Variants of a nanobody against ATP synthase subunit delta

A helical phenylalanine, with leucines nearby and charged residues farther out, marks the site considered here on ATP synthase subunit delta from Erysipelotrichaceae. Mutants of a 124-residue nanobody were each compared with the running best design against this target. Nothing was measured: every structure and outcome below is a prediction.

Target sequence: MASIKENTPFANALLELGQEDGKEQEYLEELLKVQKVMEDQPDLVSFLRYPAIGKQEKTKLMESIFKEDLDPRVMQFIKVLCMHRKAADLPEIAQAYEQLYDQAQGIERVHVFSASALSNTQIEKLKKKLEDQLHHSIRMEVTVDPSLIAGLKIRTENAIMDNSIKGRLDTMKDQLMKAEG

Starting nanobody: QVQLVESGGGLVQAGGSLRLSCAASGFIGDFSPDAWFRRAPGKEREFVAAISYDGGSTYYTDSVKGRFTISRDHAKNTVSLQMNSLRPEDTAVYYCARMNAWKEGSRPIVKMYWGQGTRVTVSA

The two are predicted to dock like this:
């Protein structure tokens, strides 16, 4: 599969259209739906990768699957990808779009590793606390890592954090682990 | 449930012809292209030919182009592969495949179905 960087130009083209249309968030949501369908349907991806099957047949299949569920601009984008033999890369293109969207919105991407599963309440409190500490809206992903003895491991795509933020994050980890009190 | 049953395989001398048929039964989704694949002994399954649902577009792998013709008969719900000028390297088990798409509630489902295959042997 192609890397996210190899698919950035396609993703950026759709993001620019979404910004012009005022629909960049709607287009993100639709691309993530397409990604989910394709991840759940490996036979679709296999069909899209067969080089001898014509671009028009791939286009007709994608229309039959998605046309009624997508904005016409997103459906047209998928058809353009079929004509460039890139439709099988839609999951990666969706992720590239999400990264570009987050950058444009000032959203920090944060990955949290936890020793045990967090409740929805704990997740929401953590998200709000991190947003307060980082002074940005965030996109947060939580993964359970049983190898952690206790607490949380927090990674951001922005590697620059000052020492006052580091100290507050350590305090926040302690507060979240005691929230059951 | 979708069933695909291939027929028409057999033994033929090089230069000869065979016509494979694939009978389909069960539900058809909103889009149903059909294809033929083949697997030669000791090799991976490879694409041979495909036809659009409406029959307006056909596609062939390079090694069979000009020799094989895929066609569809909607009345009989069959897809056929006419194989002419057969070569020993065409020896394989031939599989019919159909791509179905449908919805369960609002969730789209896409699945490819396969027949059990029909053997074609081309002797020198």
């Amino acid at each position: 599969m192609a890397s996210i960087k190899e698919n950035t130009p396609f993703a950026n083209a759709l993001l620019e259209l979404g910004q012009e249309d005022g629909k960049e968030q709607e287009y993100l949501e639709e691309l993530l739906k397409v990604q989910k369908v394709m991840e759940d349907q490996p036979d679709l991806v296999s069909f899209l990768r067969y080089p001898a099957i014509g671009k028009q047949e791939k286009t007709k299949l994608m229309e039959s699957i998605f046309k009624e569920d997508l904005d016409p601009r997103v459906m047209q984008f998928i058809k353009v990808l079929c004509m460039h033999r890139k439709a099988a890369d839609l999951p990666e293109i969706a992720q590239a779009y999400e990264q570009l969207y987050d950058q444009a919105q000032g959203i920090e991407r944060v990955h949290v590793f936890s020793a045990s599963a967090l409740s929805n309440t704990q997740i929401e409190k953590l998200k709000k606390k991190l947003e307060d500490q980082l002074h940005h809206s965030i996109r947060m992903e939580v993964t359970v890592d049983p190898s952690l003895i206790a607490g949380l491991k927090i990674r951001t795509e922005n590697a620059i954090m000052d020492n006052s933020i580091k100290g507050r994050l350590d305090t926040m980890k302690d507060q979240l682990m005691k929230a059951e009190g | 449930q979708v069933q695909l049953v291939e027929s028409g395989g057999g033994l033929v001398q090089a230069g000869g012809s065979l016509r494979l048929s694939c009978a389909a039964s069960g539900f058809i989704g909103d889009f149903s292209p059909d294809a033929w694949f083949r697997r030669a002994p000791g090799k991976e399954r490879e694409f041979v030919a495909a036809i659009s649902y409406d029959g307006g577009s056909t596609y062939y792998t390079d090694s069979v182009k000009g020799r094989f013709t895929i066609s569809r008969d909607h009345a009989k719900n069959t897809v056929s592969l006419q194989m002419n000028s057969l070569r020993p390297e065409d020896t394989a088990v031939y599989y019919c495949a159909r791509m179905n798409a449908w919805k369960e509630g609002s969730r789209p489902i896409v699945k490819m179905y396969w027949g059990q295959g029909t053997r074609v042997t081309v002797s020198a």

Numbering is sequential along each chain and follows no antibody scheme. In the starting model, the nanobody's P33 (CDR1) and M99 (CDR3) rested against that phenylalanine, target F47. Its Y59 (CDR2) covered the target loop around I53, while its V110 and M112 (CDR3) made backbone hydrogen bonds to target Q41 and D43.

The verdict on S106G, in CDR3, was improved predicted binding. The serine had no lasting contact with the target, and the glycine only grazed target D69, so contacts did not explain the gain. Glycine allows backbone angles that other residues resist, which may have suited the loop. The mutation was kept.

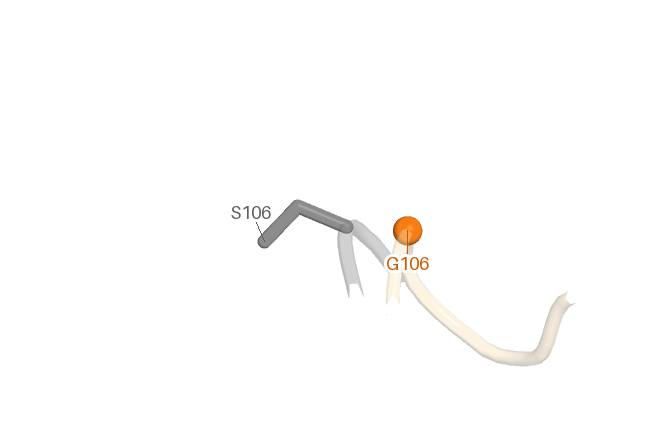
S106G, with the old side chain gray and the new one orange; target residues, blue in the close-ups, are too distant to appear here. These views use one predicted model apiece and draw its polar contacts as dashes; the text goes by what most predictions agree on, which may be fewer bonds.

What A101K, also in CDR3, did to modelled binding was strengthen it. Alanine had scarcely reached target L61 and I65, whereas lysine lay against target S64 and I65 and hydrogen-bonded to the S64 backbone. Lysine is a hydrocarbon stalk with a charged tip, and both parts seemed useful here. Nearby, binder P108 traded target V37, Q41 and I65 for F66. The running best became A101K/S106G.

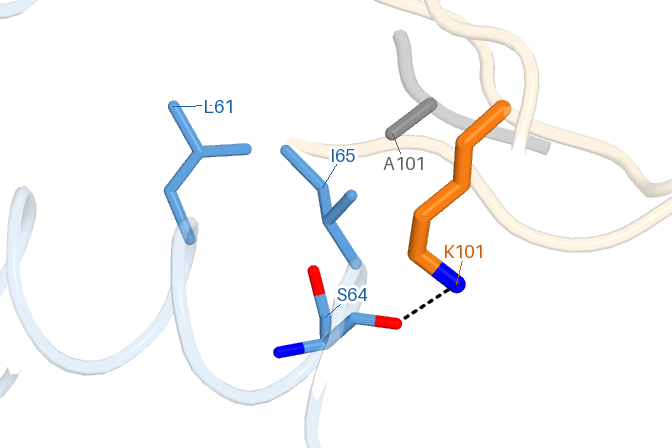
A101K beside target L61, S64 and I65.

The thing to know about V110E is that it greatly weakened the predicted interaction. This CDR3 valine had nestled against target Q41 and I65, with a backbone hydrogen bond to Q41. The mutant could not be placed reliably on the target, so its contacts were unknown. A likely cause was the cost of stripping water from a carboxylate in a partly nonpolar spot. Valine stayed.

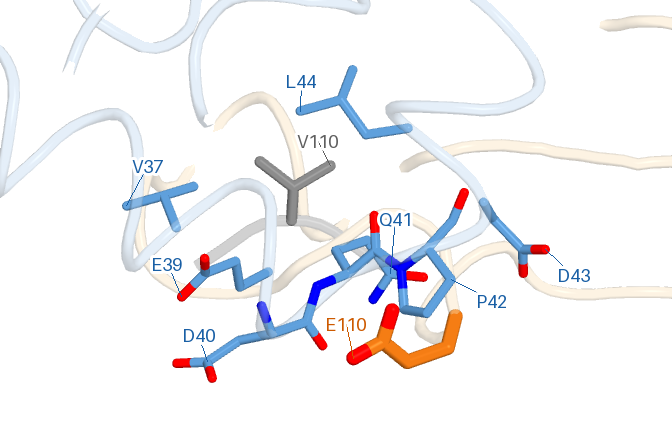
V110E laid onto the earlier design's pose, near target V37, D40, Q41, D43 and L44.

For Y59L, in CDR2, the verdict was sharply reduced binding in the model. Tyrosine had spanned target I53, G54 and E57, but leucine reached only I53. A broad, flat ring can lie over a glycine-containing loop in a way that a shorter, branched side chain probably cannot. The mutant was set aside.

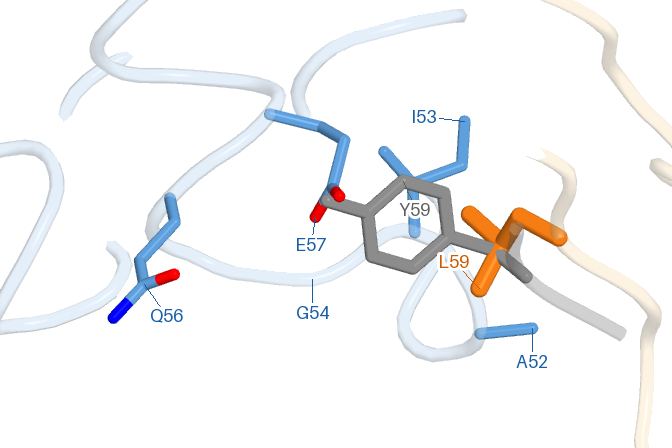
Y59L with target A52, I53, G54, Q56 and E57.

What S32G did to predicted binding was leave it about as it was. Serine and glycine alike only brushed target L61 from this CDR1 position. A salt bridge appeared between binder R107 and target D40 without evident benefit, and the running best did not change.

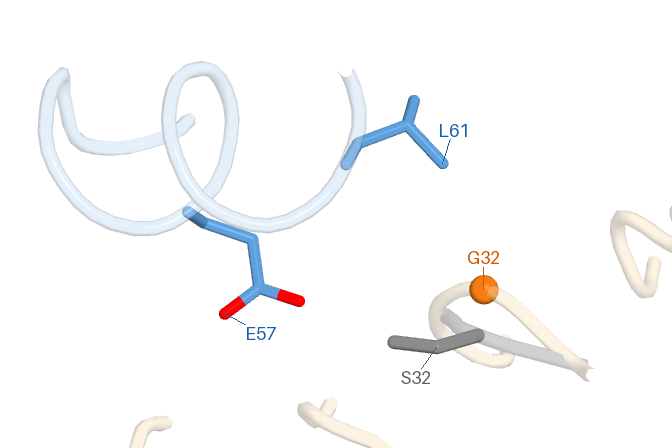
S32G near target E57 and L61.

The thing to know about K101L is that it weakened the computed interaction. Leucine still leaned on target S64 and I65, but its side chain could not hydrogen-bond to the S64 backbone. This suggested that lysine's tip mattered beyond simple packing, although a hydrogen bond from binder W114 to target D43 also disappeared. Lysine was retained.

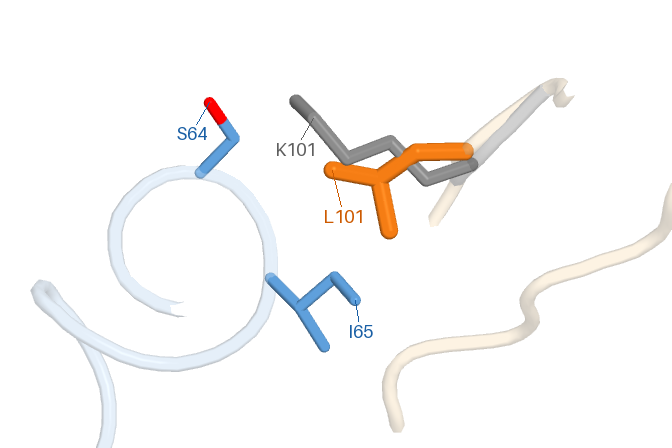
K101L beside target S64 and I65.

The verdict on S57E, in CDR2, was reduced predicted binding. The serine had no consistent partner, while the new glutamate sat close to the target's own E57 (the shared number is a coincidence). Repulsion between the two negative charges was the natural reading, and the mutation was dropped.

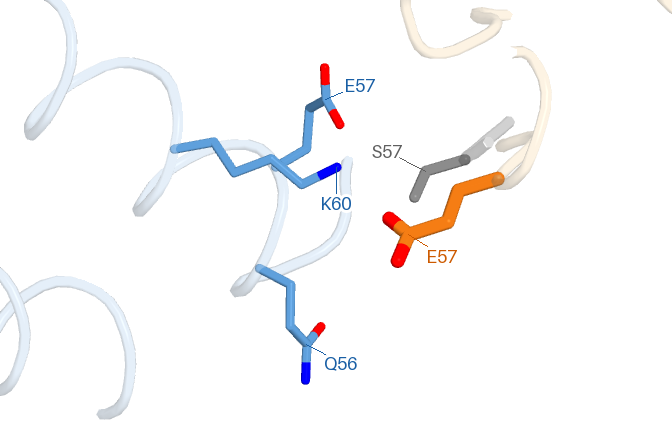
Binder S57E with target Q56, E57 and K60.

What M99K did to modelled binding was weaken it severely. The CDR3 methionine had sat among target L44, F47 and L61, and the lysine mutant gave no trustworthy arrangement of the complex. Both side chains are long and flexible, so the trouble probably lay in pushing a charge into a hydrophobic patch. The running best stood.

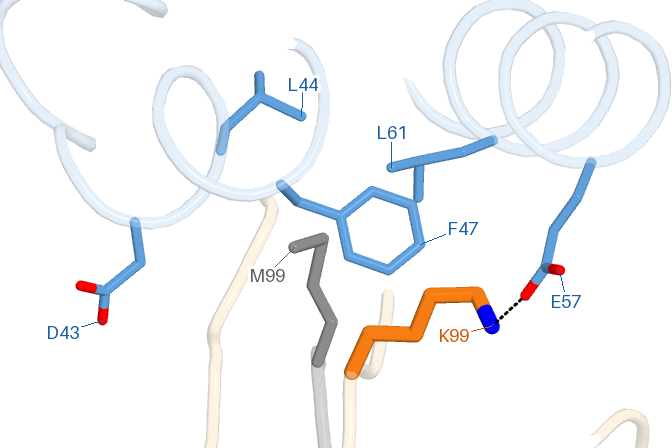
M99K among target D43, L44, F47, E57 and L61.

The thing to know about M99L is that it strengthened the predicted interaction. Leucine kept hold of target F47 and L61, though not L44, and binder P108 returned to target V37, Q41 and I65. Leucine is nonpolar like methionine but has less flexibility to lose on binding, which may have helped. The running best became M99L/A101K/S106G.

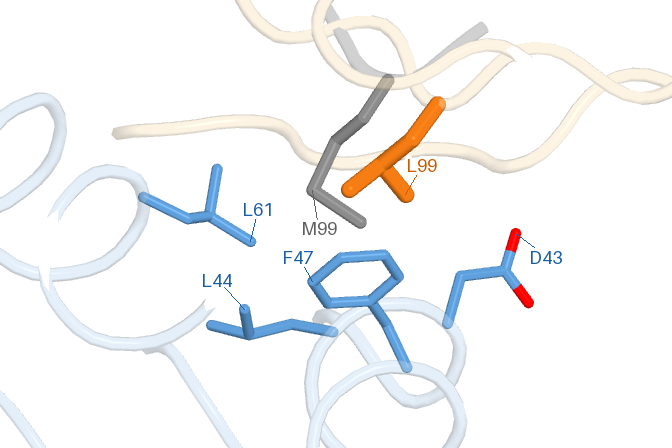
M99L among target D43, L44, F47 and L61.

On P108Y, in CDR3, the computed verdict was greatly reduced binding. Proline had fitted against target V37 and I65, with a backbone hydrogen bond to Q41. Tyrosine instead hydrogen-bonded to target E68 and lay on D69, and the nanobody shifted, parting its L99 from target F47 and its V110 from target L44. Proline's compact, rigid ring had presumably helped seat the loop, and it stayed.

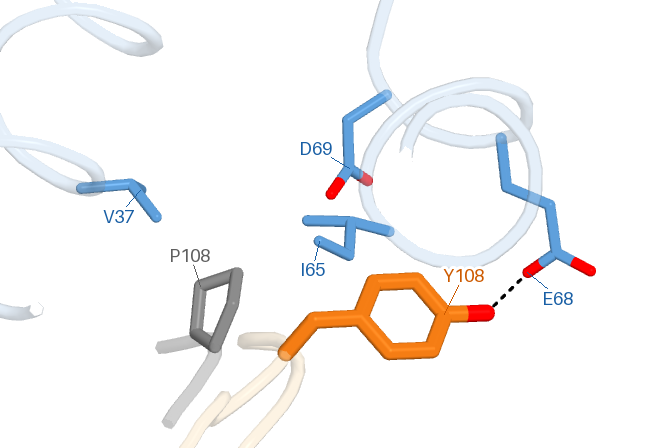
P108Y with target V37, I65, E68 and D69.

S57N left predicted binding essentially as it was. The binder's serine now lay just within reach of target E57 and K60, and asparagine only skimmed K60. Tolerance of a neutral replacement supported the idea that charge had been glutamate's problem here. Serine remained in the running best.

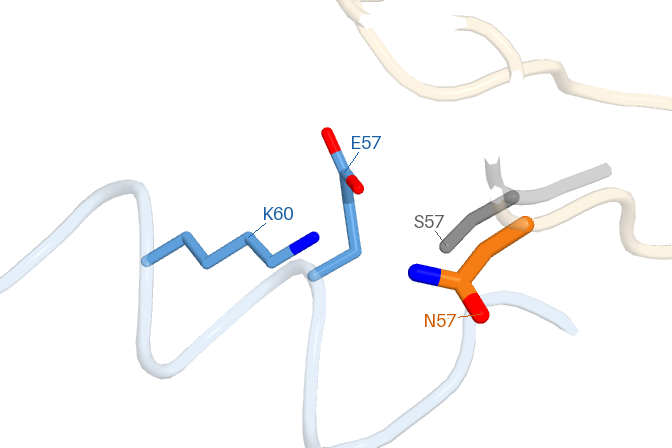
Binder S57N near target E57 and K60.

The thing to know about K111Y, in CDR3, is that it weakened the modelled interaction. Lysine had made only glancing contact with target D43, and tyrosine did the same with target Q41. Such faint contacts explained little, though opposite charges can attract without forming a salt bridge. The mutation was not kept.

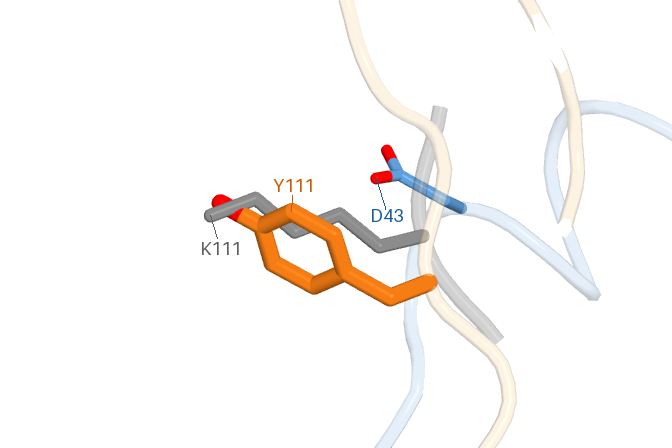
K111Y near target D43.

The verdict on K111Q was reduced predicted binding. Glutamine stayed at the fringe of target D43, as lysine had. Because it is polar and flexible but neutral, this result pointed toward lost charge more than aromatic bulk. The running best was unchanged.

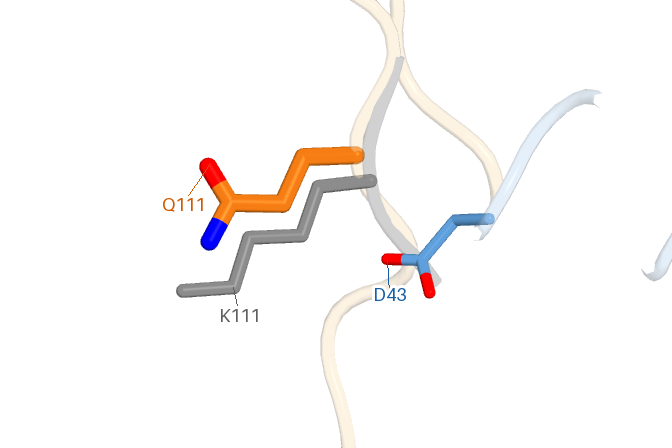
K111Q near target D43.

What K111A did to computed binding was weaken it. Alanine hardly met target Q41, and binder P108 lost its hold on target V37 and Q41, although binder F31 and Y59 gained some packing. Neutral residues of very different sizes had now all fallen short, consistent with a useful attraction to target D43. Lysine stayed.

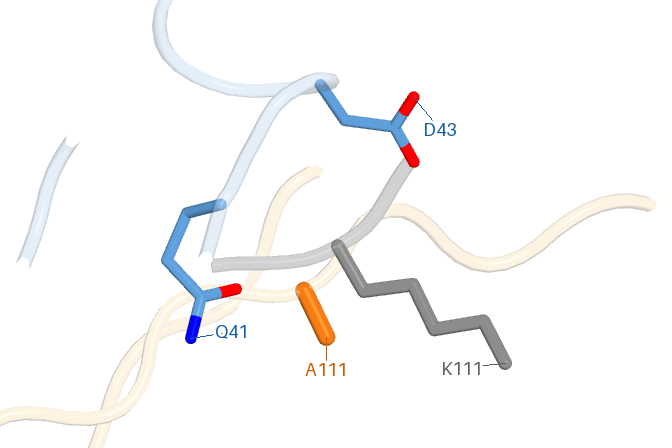
K111A with target Q41 and D43.

The thing to know about P33M, in CDR1, is that it strengthened the predicted interaction. Proline had touched only target F47, while the longer methionine also reached target E57. Binder F31 joined in against target F47, and binder K101 gained hydrogen bonds to target S64. Fuller packing around the phenylalanine may have outweighed the loss of binder L99's contact with target L61 and binder K103's salt bridge to target D69. The mutation joined the running best.

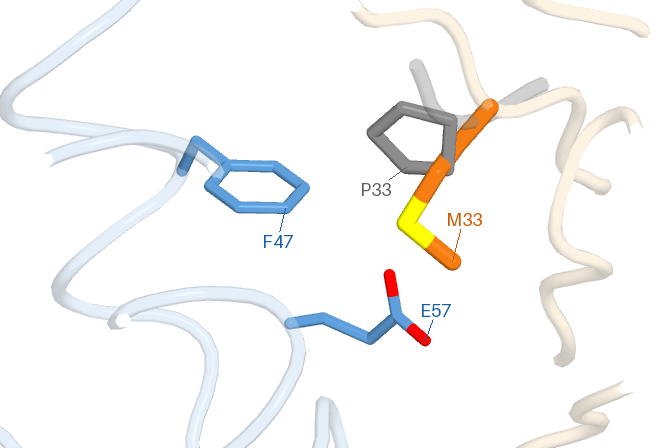
P33M beside target F47 and E57.

The verdict on Y59L, made on this new background, was reduced binding in the model. Leucine touched target I53 and E57, but lacked tyrosine's contact with G54 and the hydrogen bond that tyrosine now made to E57. Binder F31 also slipped off target F47. Tyrosine was retained.

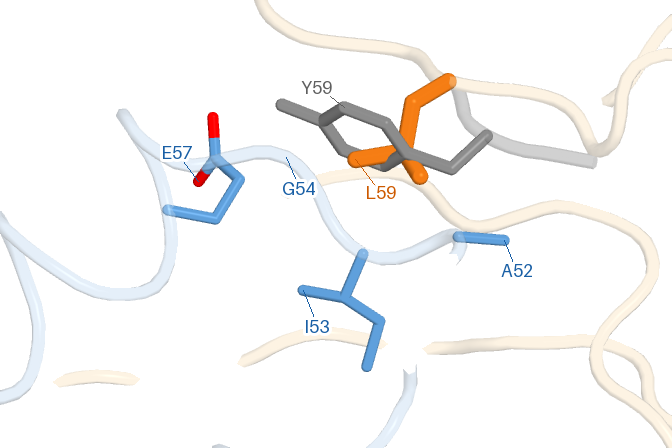
Y59L with target A52, I53, G54 and E57.

What Y59M did to predicted binding was weaken it. Methionine likewise reached target I53 and E57 while missing G54 and the hydrogen bond, and binder F31 left target F47 and K60. Length and hydrophobicity apparently could not replace a ring bearing a hydroxyl, and the running best stood.

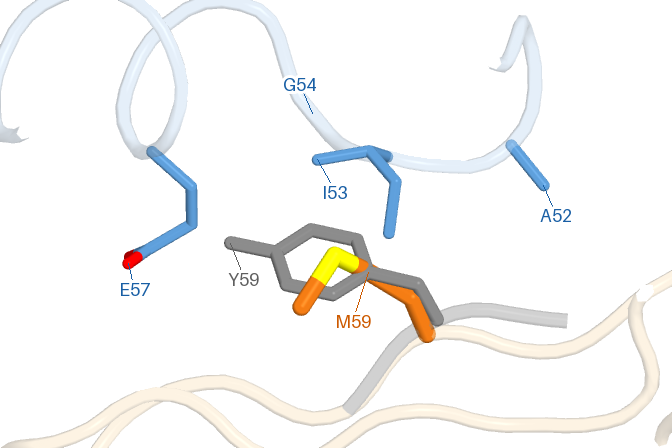
Y59M with target A52, I53, G54 and E57.

The best design overall was P33M/M99L/A101K/S106G, which had a confidently modelled interface and was predicted to bind far better than the start.

Final sequence: QVQLVESGGGLVQAGGSLRLSCAASGFIGDFSMDAWFRRAPGKEREFVAAISYDGGSTYYTDSVKGRFTISRDHAKNTVSLQMNSLRPEDTAVYYCARLNKWKEGGRPIVKMYWGQGTRVTVSA

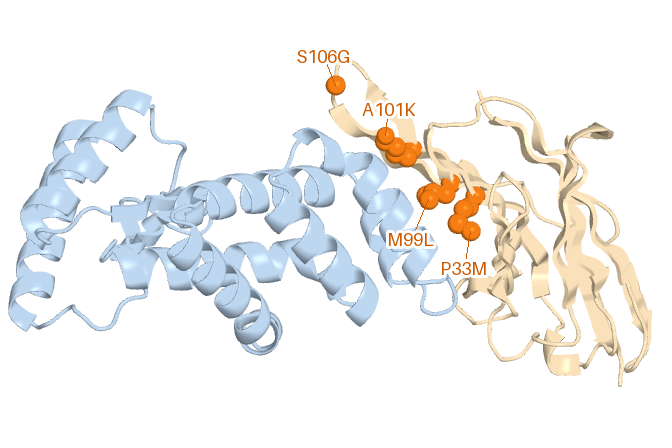
The whole final complex, with the target pale blue, the nanobody pale orange and the side chains that differ from the start as orange spheres.

Taken together, the predictions favored nonpolar cover for target F47, supplied by binder F31, M33 and L99. They preferred tyrosine at binder position 59, lying across target I53 and G54 and hydrogen-bonding to E57, and lysine at binder position 101, combining packing with hydrogen bonds to target S64. In the rest of CDR3 they favored glycine at 106, compact P108 and V110 with their backbone bonds to target Q41, and lysine at 111, probably for its charge near target D43. They disfavored lysine at binder position 99, glutamate at 110 or 57, a bulky tyrosine at 108, and leucine or methionine in place of the aromatic ring at 59.